Scientist: The target is a plasmid stabilization protein from Rhodobacterales: MAQRLIWSDRALDDLEEIVSYIEKDSPLYARNVARKMFARAEALIGQPGQGRCVPEYDGDKDVREVFVHRWRLIYAVYPDHIRIAAVIHGARLMENVKPL

The starting binder is a nanobody: EVQLVESGGGLVQPGGSLRLSCAASGFLMQYRYMSWVRQAPGKGLEWIGRIDYNDDVKYNPSLKSLVTISRDNSKNTLYLQMNSLRAEDTATYYCARSNELDRGYYGPLEGLAYWGQGTTVTVSS

Backbone model:
């Protein structure tokens, strides 16, 4: 069954912060990062299990991650959709992520 | 703070053309679904169309031949080009932003969380 892909408001805010930070030094690199983030998320459709389980998450949902460069693209897997919940730097822990 | 400000409205004769602008601040519009919606006097909201982060546009089928939605990401500004205007196109025109990107089922007006004040277009001889 085809899965629907949702980007949460929080994940889009995260992406905008990342892009804005990079753009100060390299507008071209910032655009490439954004493009790769969307492409990476699209690649989860049909294969949501490809990311590893987020190691610091101890809740009851299926929360996984894939990497784009040094950023963690954190997503939750539901029966009928994938929800991109946050985009955080690889050195940071998943804290205070809004409802998955 | 998220703000949307429409401009470019005014009086135009039937058959004329008009381009509306929506200046955004507090977010990067290129990564959001952005919509145009209009409301004729005494009528309900009518969705015009939506542009996604890939610059793909979906239009209300009844308006598709009359309007073009575009944006200039370097100016964080959304545009609505209207051609061959008729009296029935008289309305207040709003731009709006979605909270989420959901490629599944949404009603055309569902999920529009931030709205501008609108700009009024009057089509009259």

Numbering runs sequentially along each chain. Where do they meet?

Colleague: Binder CDR1 lies against the target's acidic D9, D13 and E16 and hydrophobic V19, A34 and F38. CDR3 follows the target strand around W7. All structures and binding effects here are computed, not measured.

Scientist: Take R32->M/E100->H. R32 forms salt bridges with target D9, D13 and E16, and E100 with target R83. Does this variant lose affinity?

Colleague: Yes, predicted affinity falls sharply, and no reliable pose emerges. Losing those charge pairs is the likely cause.

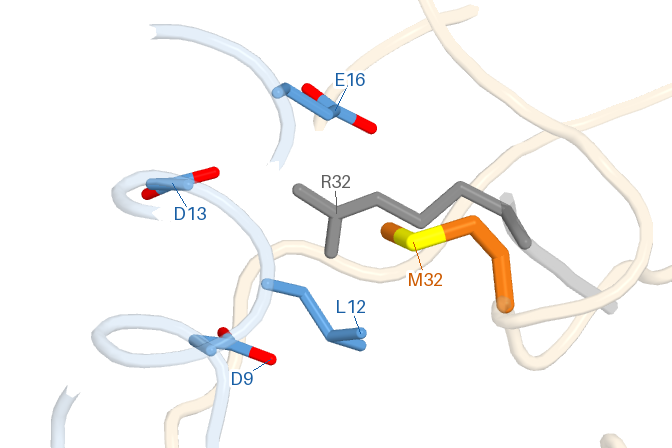
R32->M by target D9, L12, D13 and E16, with the old side chain gray, the new orange and target residues blue. Only one of the repeated predictions is pictured each time, with dashes for its possible hydrogen bonds; the text follows the consensus of the predictions, so the two can differ.

Scientist: Y31 rests on target V19, A34 and F38, while D102 pairs with target R4. Is Y31->D/D102->L bad news for binding?

Colleague: Yes, predicted binding suffers badly, with no dependable pose. Charge on a hydrophobic patch and a lost salt bridge could both hurt.

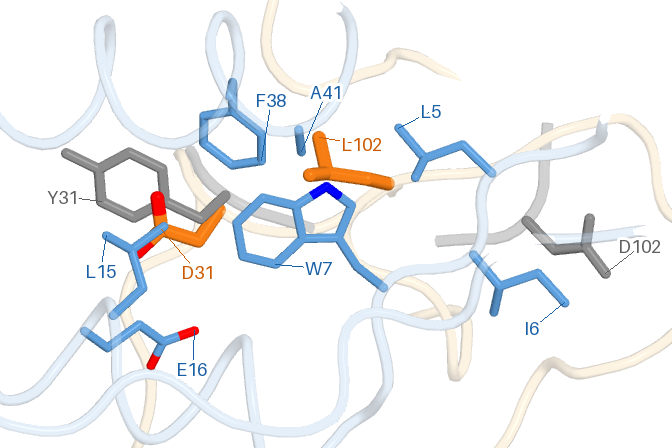
Y31->D/D102->L overlaid on the earlier pose, near target I6 and F38.

Scientist: E100, D102 and R103 pair with target R83, R4 and E42, respectively. Does E100->F/D102->L/R103->N push affinity up or down?

Colleague: Down, in the prediction, and the placement is uncertain. Neutral side chains apparently cannot replace these salt bridges.

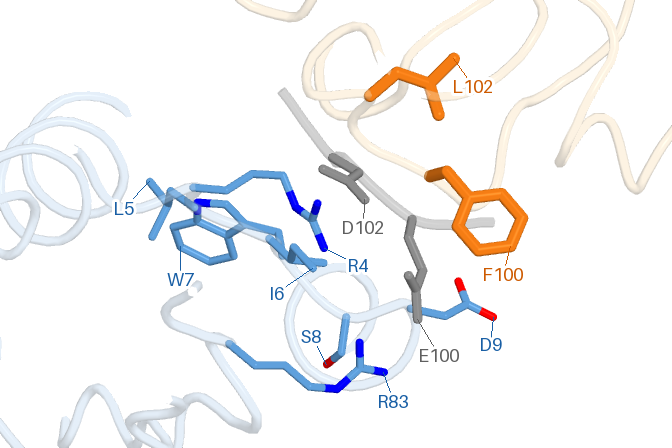
E100->F/D102->L overlaid on the earlier pose, near target R4, I6 and R83.

Scientist: L28->I/E100->Y/D102->I replaces the same acids, plus a leucine touching target E16. Is that a weaker or stronger partner?

Colleague: Weaker, the prediction suggests, with no settled pose. Again, the target's arginines seem to prefer acidic partners.

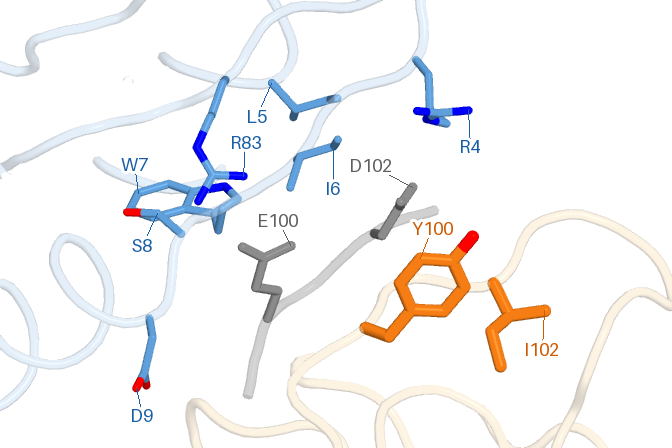
E100->Y/D102->I overlaid on the earlier pose, near target R4, I6 and R83.

Scientist: L28 has a backbone hydrogen bond to target E16; S98 and E110 lack lasting contacts. Does L28->Y/S98->A/E110->G lose affinity?

Colleague: No, it gains predicted affinity and becomes the parent for the next step. Y28 keeps that bond, extends over target V19, S20 and E23, and hydrogen-bonds to E23. That coverage probably helps, though the other substitutions may contribute.

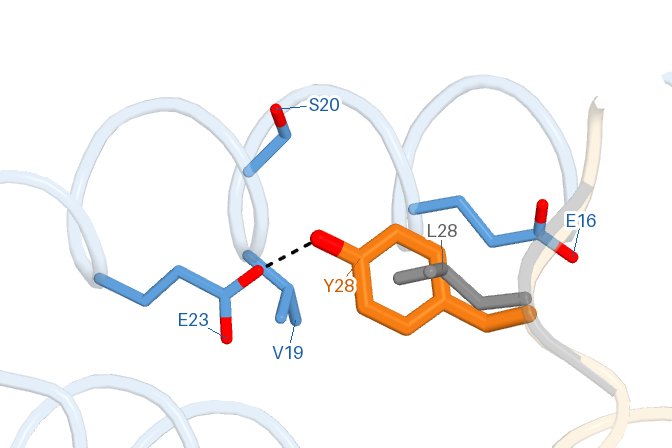
L28->Y beside target E16, V19, S20 and E23.

Scientist: Neither Q30 nor K58 steadily touches the target. Is Q30->E/K58->N bad news?

Colleague: No, good news: predicted binding rises, and this becomes the parent. E30 grazes target R31, while binder Y53 loses a hydrogen bond to target E42. Charge attraction may help, but the contacts hardly explain the gain.

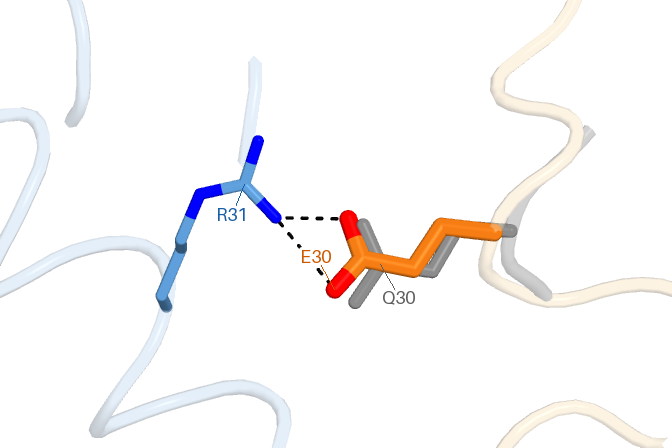
Q30->E beside target R31.

Scientist: F27 brushes target E16, and R32 holds the acidic cluster. L101 bonds backbone to backbone with target W7 and nestles against L12 and F38. Which way does F27->H/R32->K/L101->W push affinity?

Colleague: Far down, as modelled. The pose changes: K32 pairs with target E23, H27 brushes it, and W101 makes a backbone hydrogen bond to target E16. Perhaps tryptophan is too bulky, or lysine cannot reproduce arginine's network.

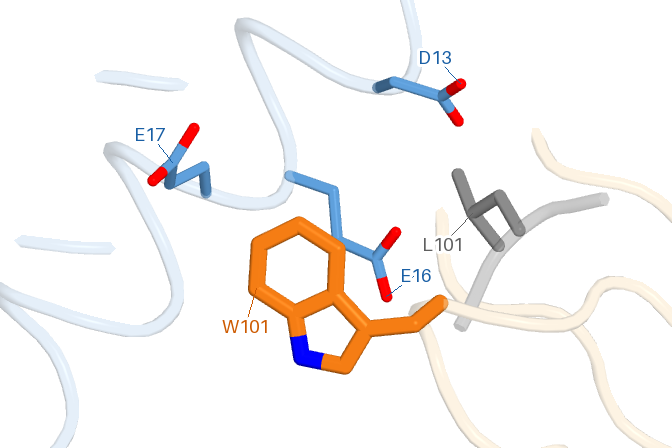
L101->W near target D13, E16 and E17, with the old binder overlaid on the new pose.

Scientist: Y31->W/R32->D/R97->S changes the tyrosine on the hydrophobic patch and both arginines pairing with target D9. Weaker or stronger?

Colleague: Much weaker, by prediction, without a trustworthy pose. D32 would face the target's acids, so repulsion plausibly contributes.

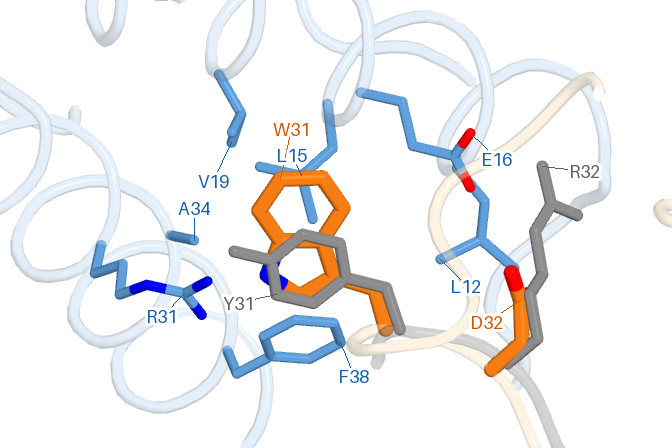
Y31->W/R32->D overlaid on the earlier pose, near target E16, V19 and F38.

Scientist: Y53 and L101 both touch target F38, and D102 pairs with target R4. Does Y53->W/L101->F/D102->E lose affinity?

Colleague: Yes, the predicted loss is large, and the pose is unresolved. Every side chain grows, which suggests crowding.

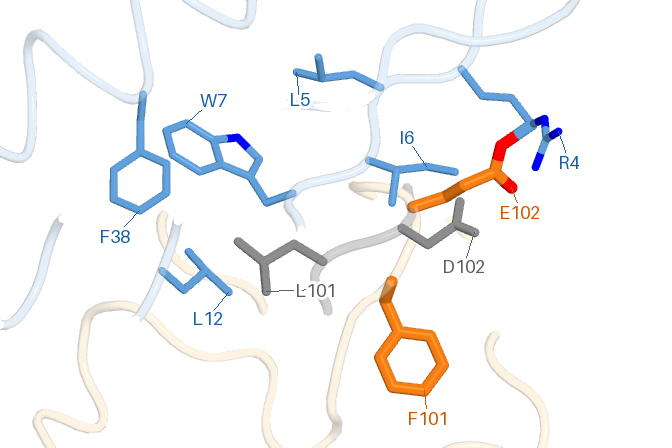
L101->F/D102->E beside target R4, W7, L12 and F38.

Scientist: Y31, Y53 and L101 gather around target F38. Frankly, is Y31->N/Y53->R/L101->G bad news?

Colleague: Yes, modelled binding suffers greatly. N31 and R53 still reach F38, but G101 only skims target I6, and binder R32 and R97 lose target D9. Hydrophobic packing may hold the salt bridges in position.

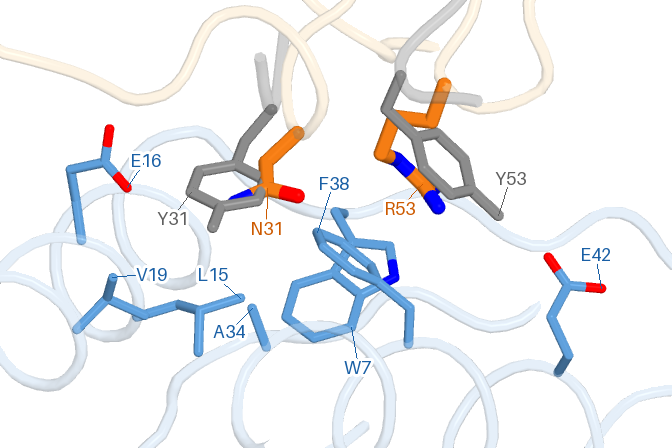
Y31->N/Y53->R beside target V19, A34, F38 and E42.

Scientist: V57 has no stable contact, while L101 sits against target W7, L12 and F38. Does V57->T/L101->I move affinity up or down?

Colleague: Neither, the prediction suggests, so the parent stays. I101 retains leucine's contacts, presumably because it is similarly sized and hydrophobic. Binder Y53 regains its bond to target E42, while binder E100 leaves target I6.

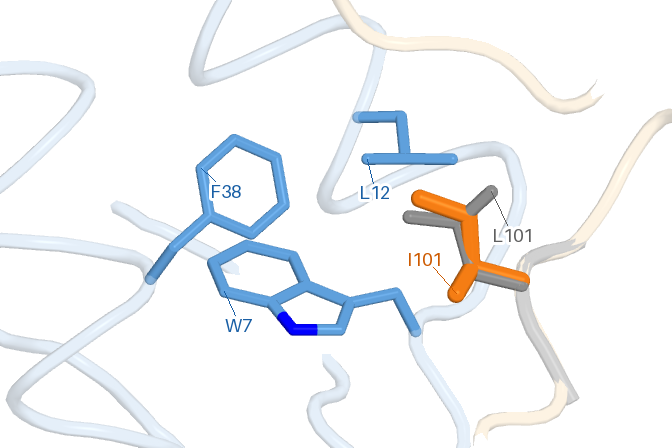
L101->I beside target W7, L12 and F38.

Scientist: D55->G/L101->I/P108->G repeats that leucine substitution and replaces two residues without steady contacts. A weaker or stronger partner?

Colleague: Stronger, as computed, making it the parent. I101 loses target F38, but binder R103 adds packing and a backbone hydrogen bond with target L5, and Y53 bonds to target E42. Since isoleucine brought no gain alongside V57->T, the glycines may be helping the loops settle.

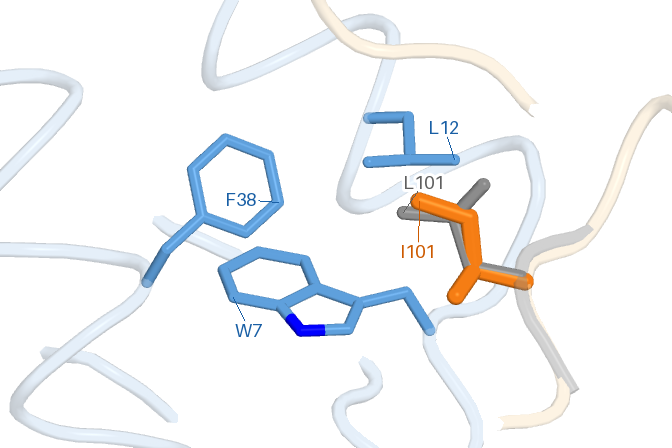
L101->I with target W7, L12 and F38.

Scientist: R32 and R97 hold the target's acids, and I101 touches its W7 and L12. Does R32->N/R97->G/I101->R lose affinity?

Colleague: Yes, expected affinity plunges, with no convincing pose. Removing salt bridges while charging a hydrophobic position probably undermines both anchors.

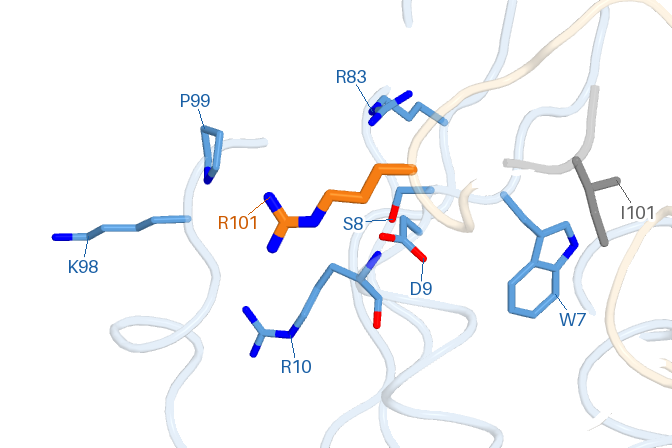
I101->R overlaid on the earlier pose, near target W7, S8, D9 and R83.

Scientist: Y31 covers the hydrophobic patch, Y53 contacts target F38 and E42, and R97 pairs with target D9. Is Y31->V/Y53->A/R97->Q bad news?

Colleague: Yes, predicted binding suffers severely. V31 and A53 still touch F38, but target V19 and A34 slip from position 31, the E42 hydrogen bond goes, and Q97 disengages. Smaller side chains and lost charge may share the blame.

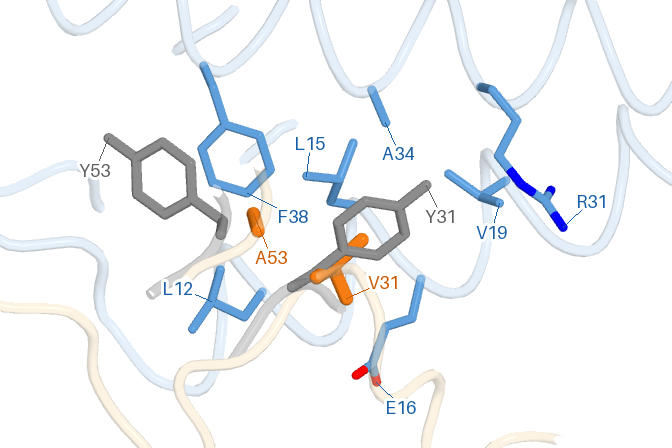
Y31->V/Y53->A beside target L15, V19, A34 and F38.

Scientist: Y28 spans target E16 to E23, R32 holds the acidic cluster, and Y53 bonds to target E42. Where does Y28->H/R32->N/Y53->M push affinity?

Colleague: Steeply down, in the prediction. H28 hydrogen-bonds to target E16 and E23, and M53 touches target F38, but N32 merely grazes target L12. Binder R97 also loses target D9, so the broken charge network is a likely cause.

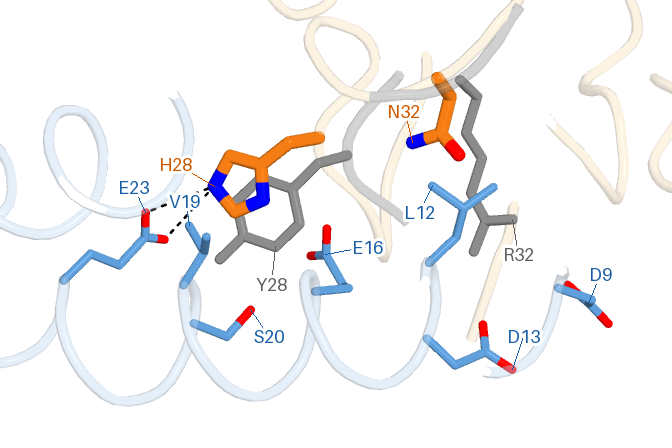
Y28->H/R32->N beside target D9, D13, E16 and E23.

Scientist: Y28 bonds to target E23, Y31 covers the patch, and R103 contacts target L5 and E42. Is Y28->I/Y31->F/R103->L weaker or stronger?

Colleague: Apparently neither: predicted binding is similar, and the parent stays. I28 touches only target E16 and V19, and L103 keeps L5 without the salt bridge. F31 adds target L15 and E16, possibly compensating.

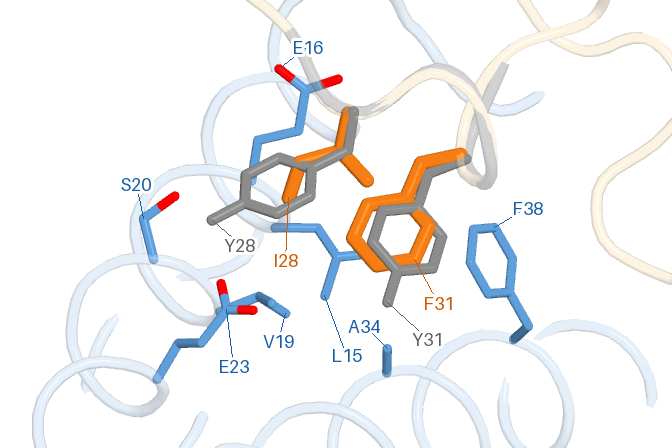
Y28->I/Y31->F beside target L15, E16, V19 and F38.

Scientist: Y28 lies along the target helix, D102 pairs with target R4, and G104 brushes that arginine. Does Y28->L/D102->S/G104->D lose affinity?

Colleague: Yes, computed affinity drops heavily. L28 keeps only target E16, while S102 and D104 scarcely reach R4. Binder N99 gains a backbone bond to target D9, but R103 loses its bond to target L5. Reduced helix coverage and the missing salt bridge probably both matter.

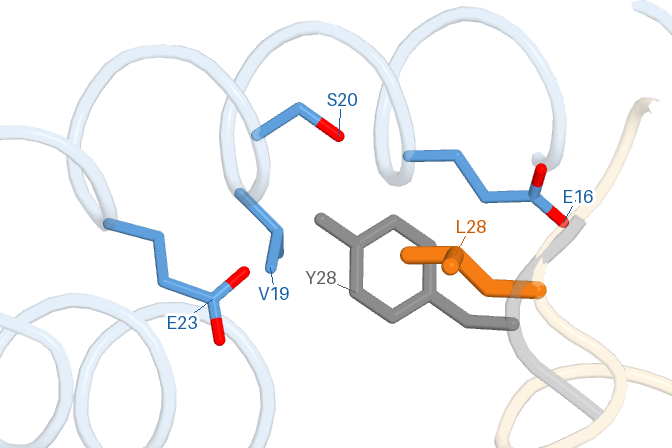
Y28->L beside target E16, V19, S20 and E23.

Scientist: F27 skims target E16, Y28 hydrogen-bonds to target E16 and E23, and R103 pairs with target E42. Is F27->A/Y28->F/R103->H bad news?

Colleague: Yes, predicted binding suffers. A27 still skims E16, F28 keeps the packing without the hydrogen bonds, and H103 touches E42 without a salt bridge. Those polar losses may explain it.

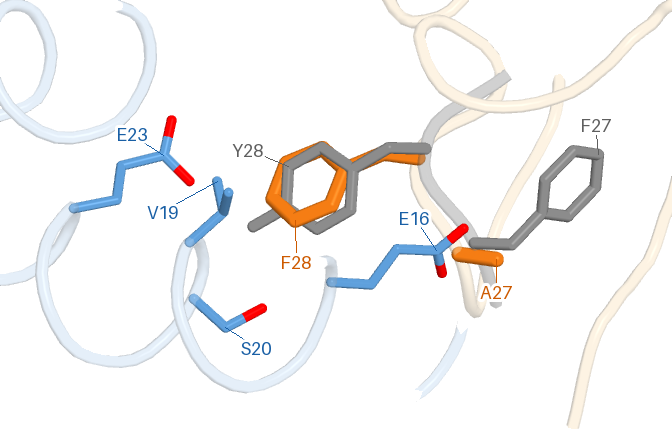
F27->A/Y28->F beside target E16, V19, S20 and E23.

Scientist: Which design comes out best?

Colleague: The one carrying L28->Y/Q30->E/D55->G/K58->N/S98->A/L101->I/P108->G/E110->G: EVQLVESGGGLVQPGGSLRLSCAASGFYMEYRYMSWVRQAPGKGLEWIGRIDYNGDVNYNPSLKSLVTISRDNSKNTLYLQMNSLRAEDTATYYCARANEIDRGYYGGLGGLAYWGQGTTVTVSS

It is predicted to bind far better than the start, with a confidently modelled interface where E30 now forms a salt bridge with target R31.

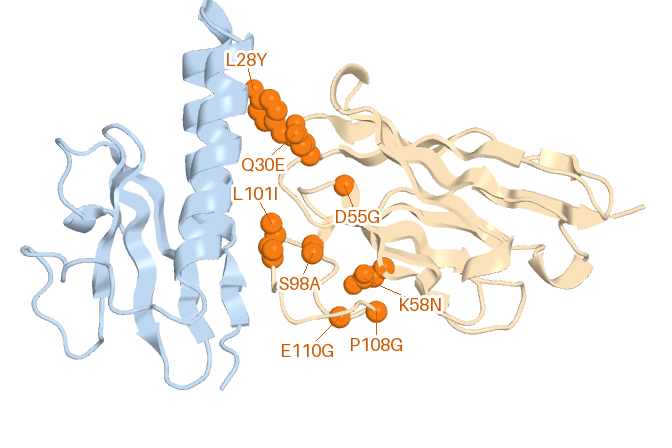
The final complex, with the target pale blue, the binder pale orange and changed side chains as orange spheres.

Scientist: So what does this target want?

Colleague: The predictions favor matched charges around a hydrophobic core: binder R32 and R97 facing the acids around target D9, and binder E30, E100 and D102 facing target R31, R83 and R4. They also favor tyrosine at binder position 28 along the helix, aromatic rings at 31 and 53 around target F38, and leucine or isoleucine at 101, its backbone bonded to target W7. Binder R103 suits target L5 and E42, though leucine is tolerated in one combination, and glycines at 55 and 108 may help.

Because the substitutions come in groups, individual roles remain inferences. Still, the predictions argue against replacing R32 or R97, removing the acids at 100 and 102, shrinking 31, or making 101 bulky, tiny or charged.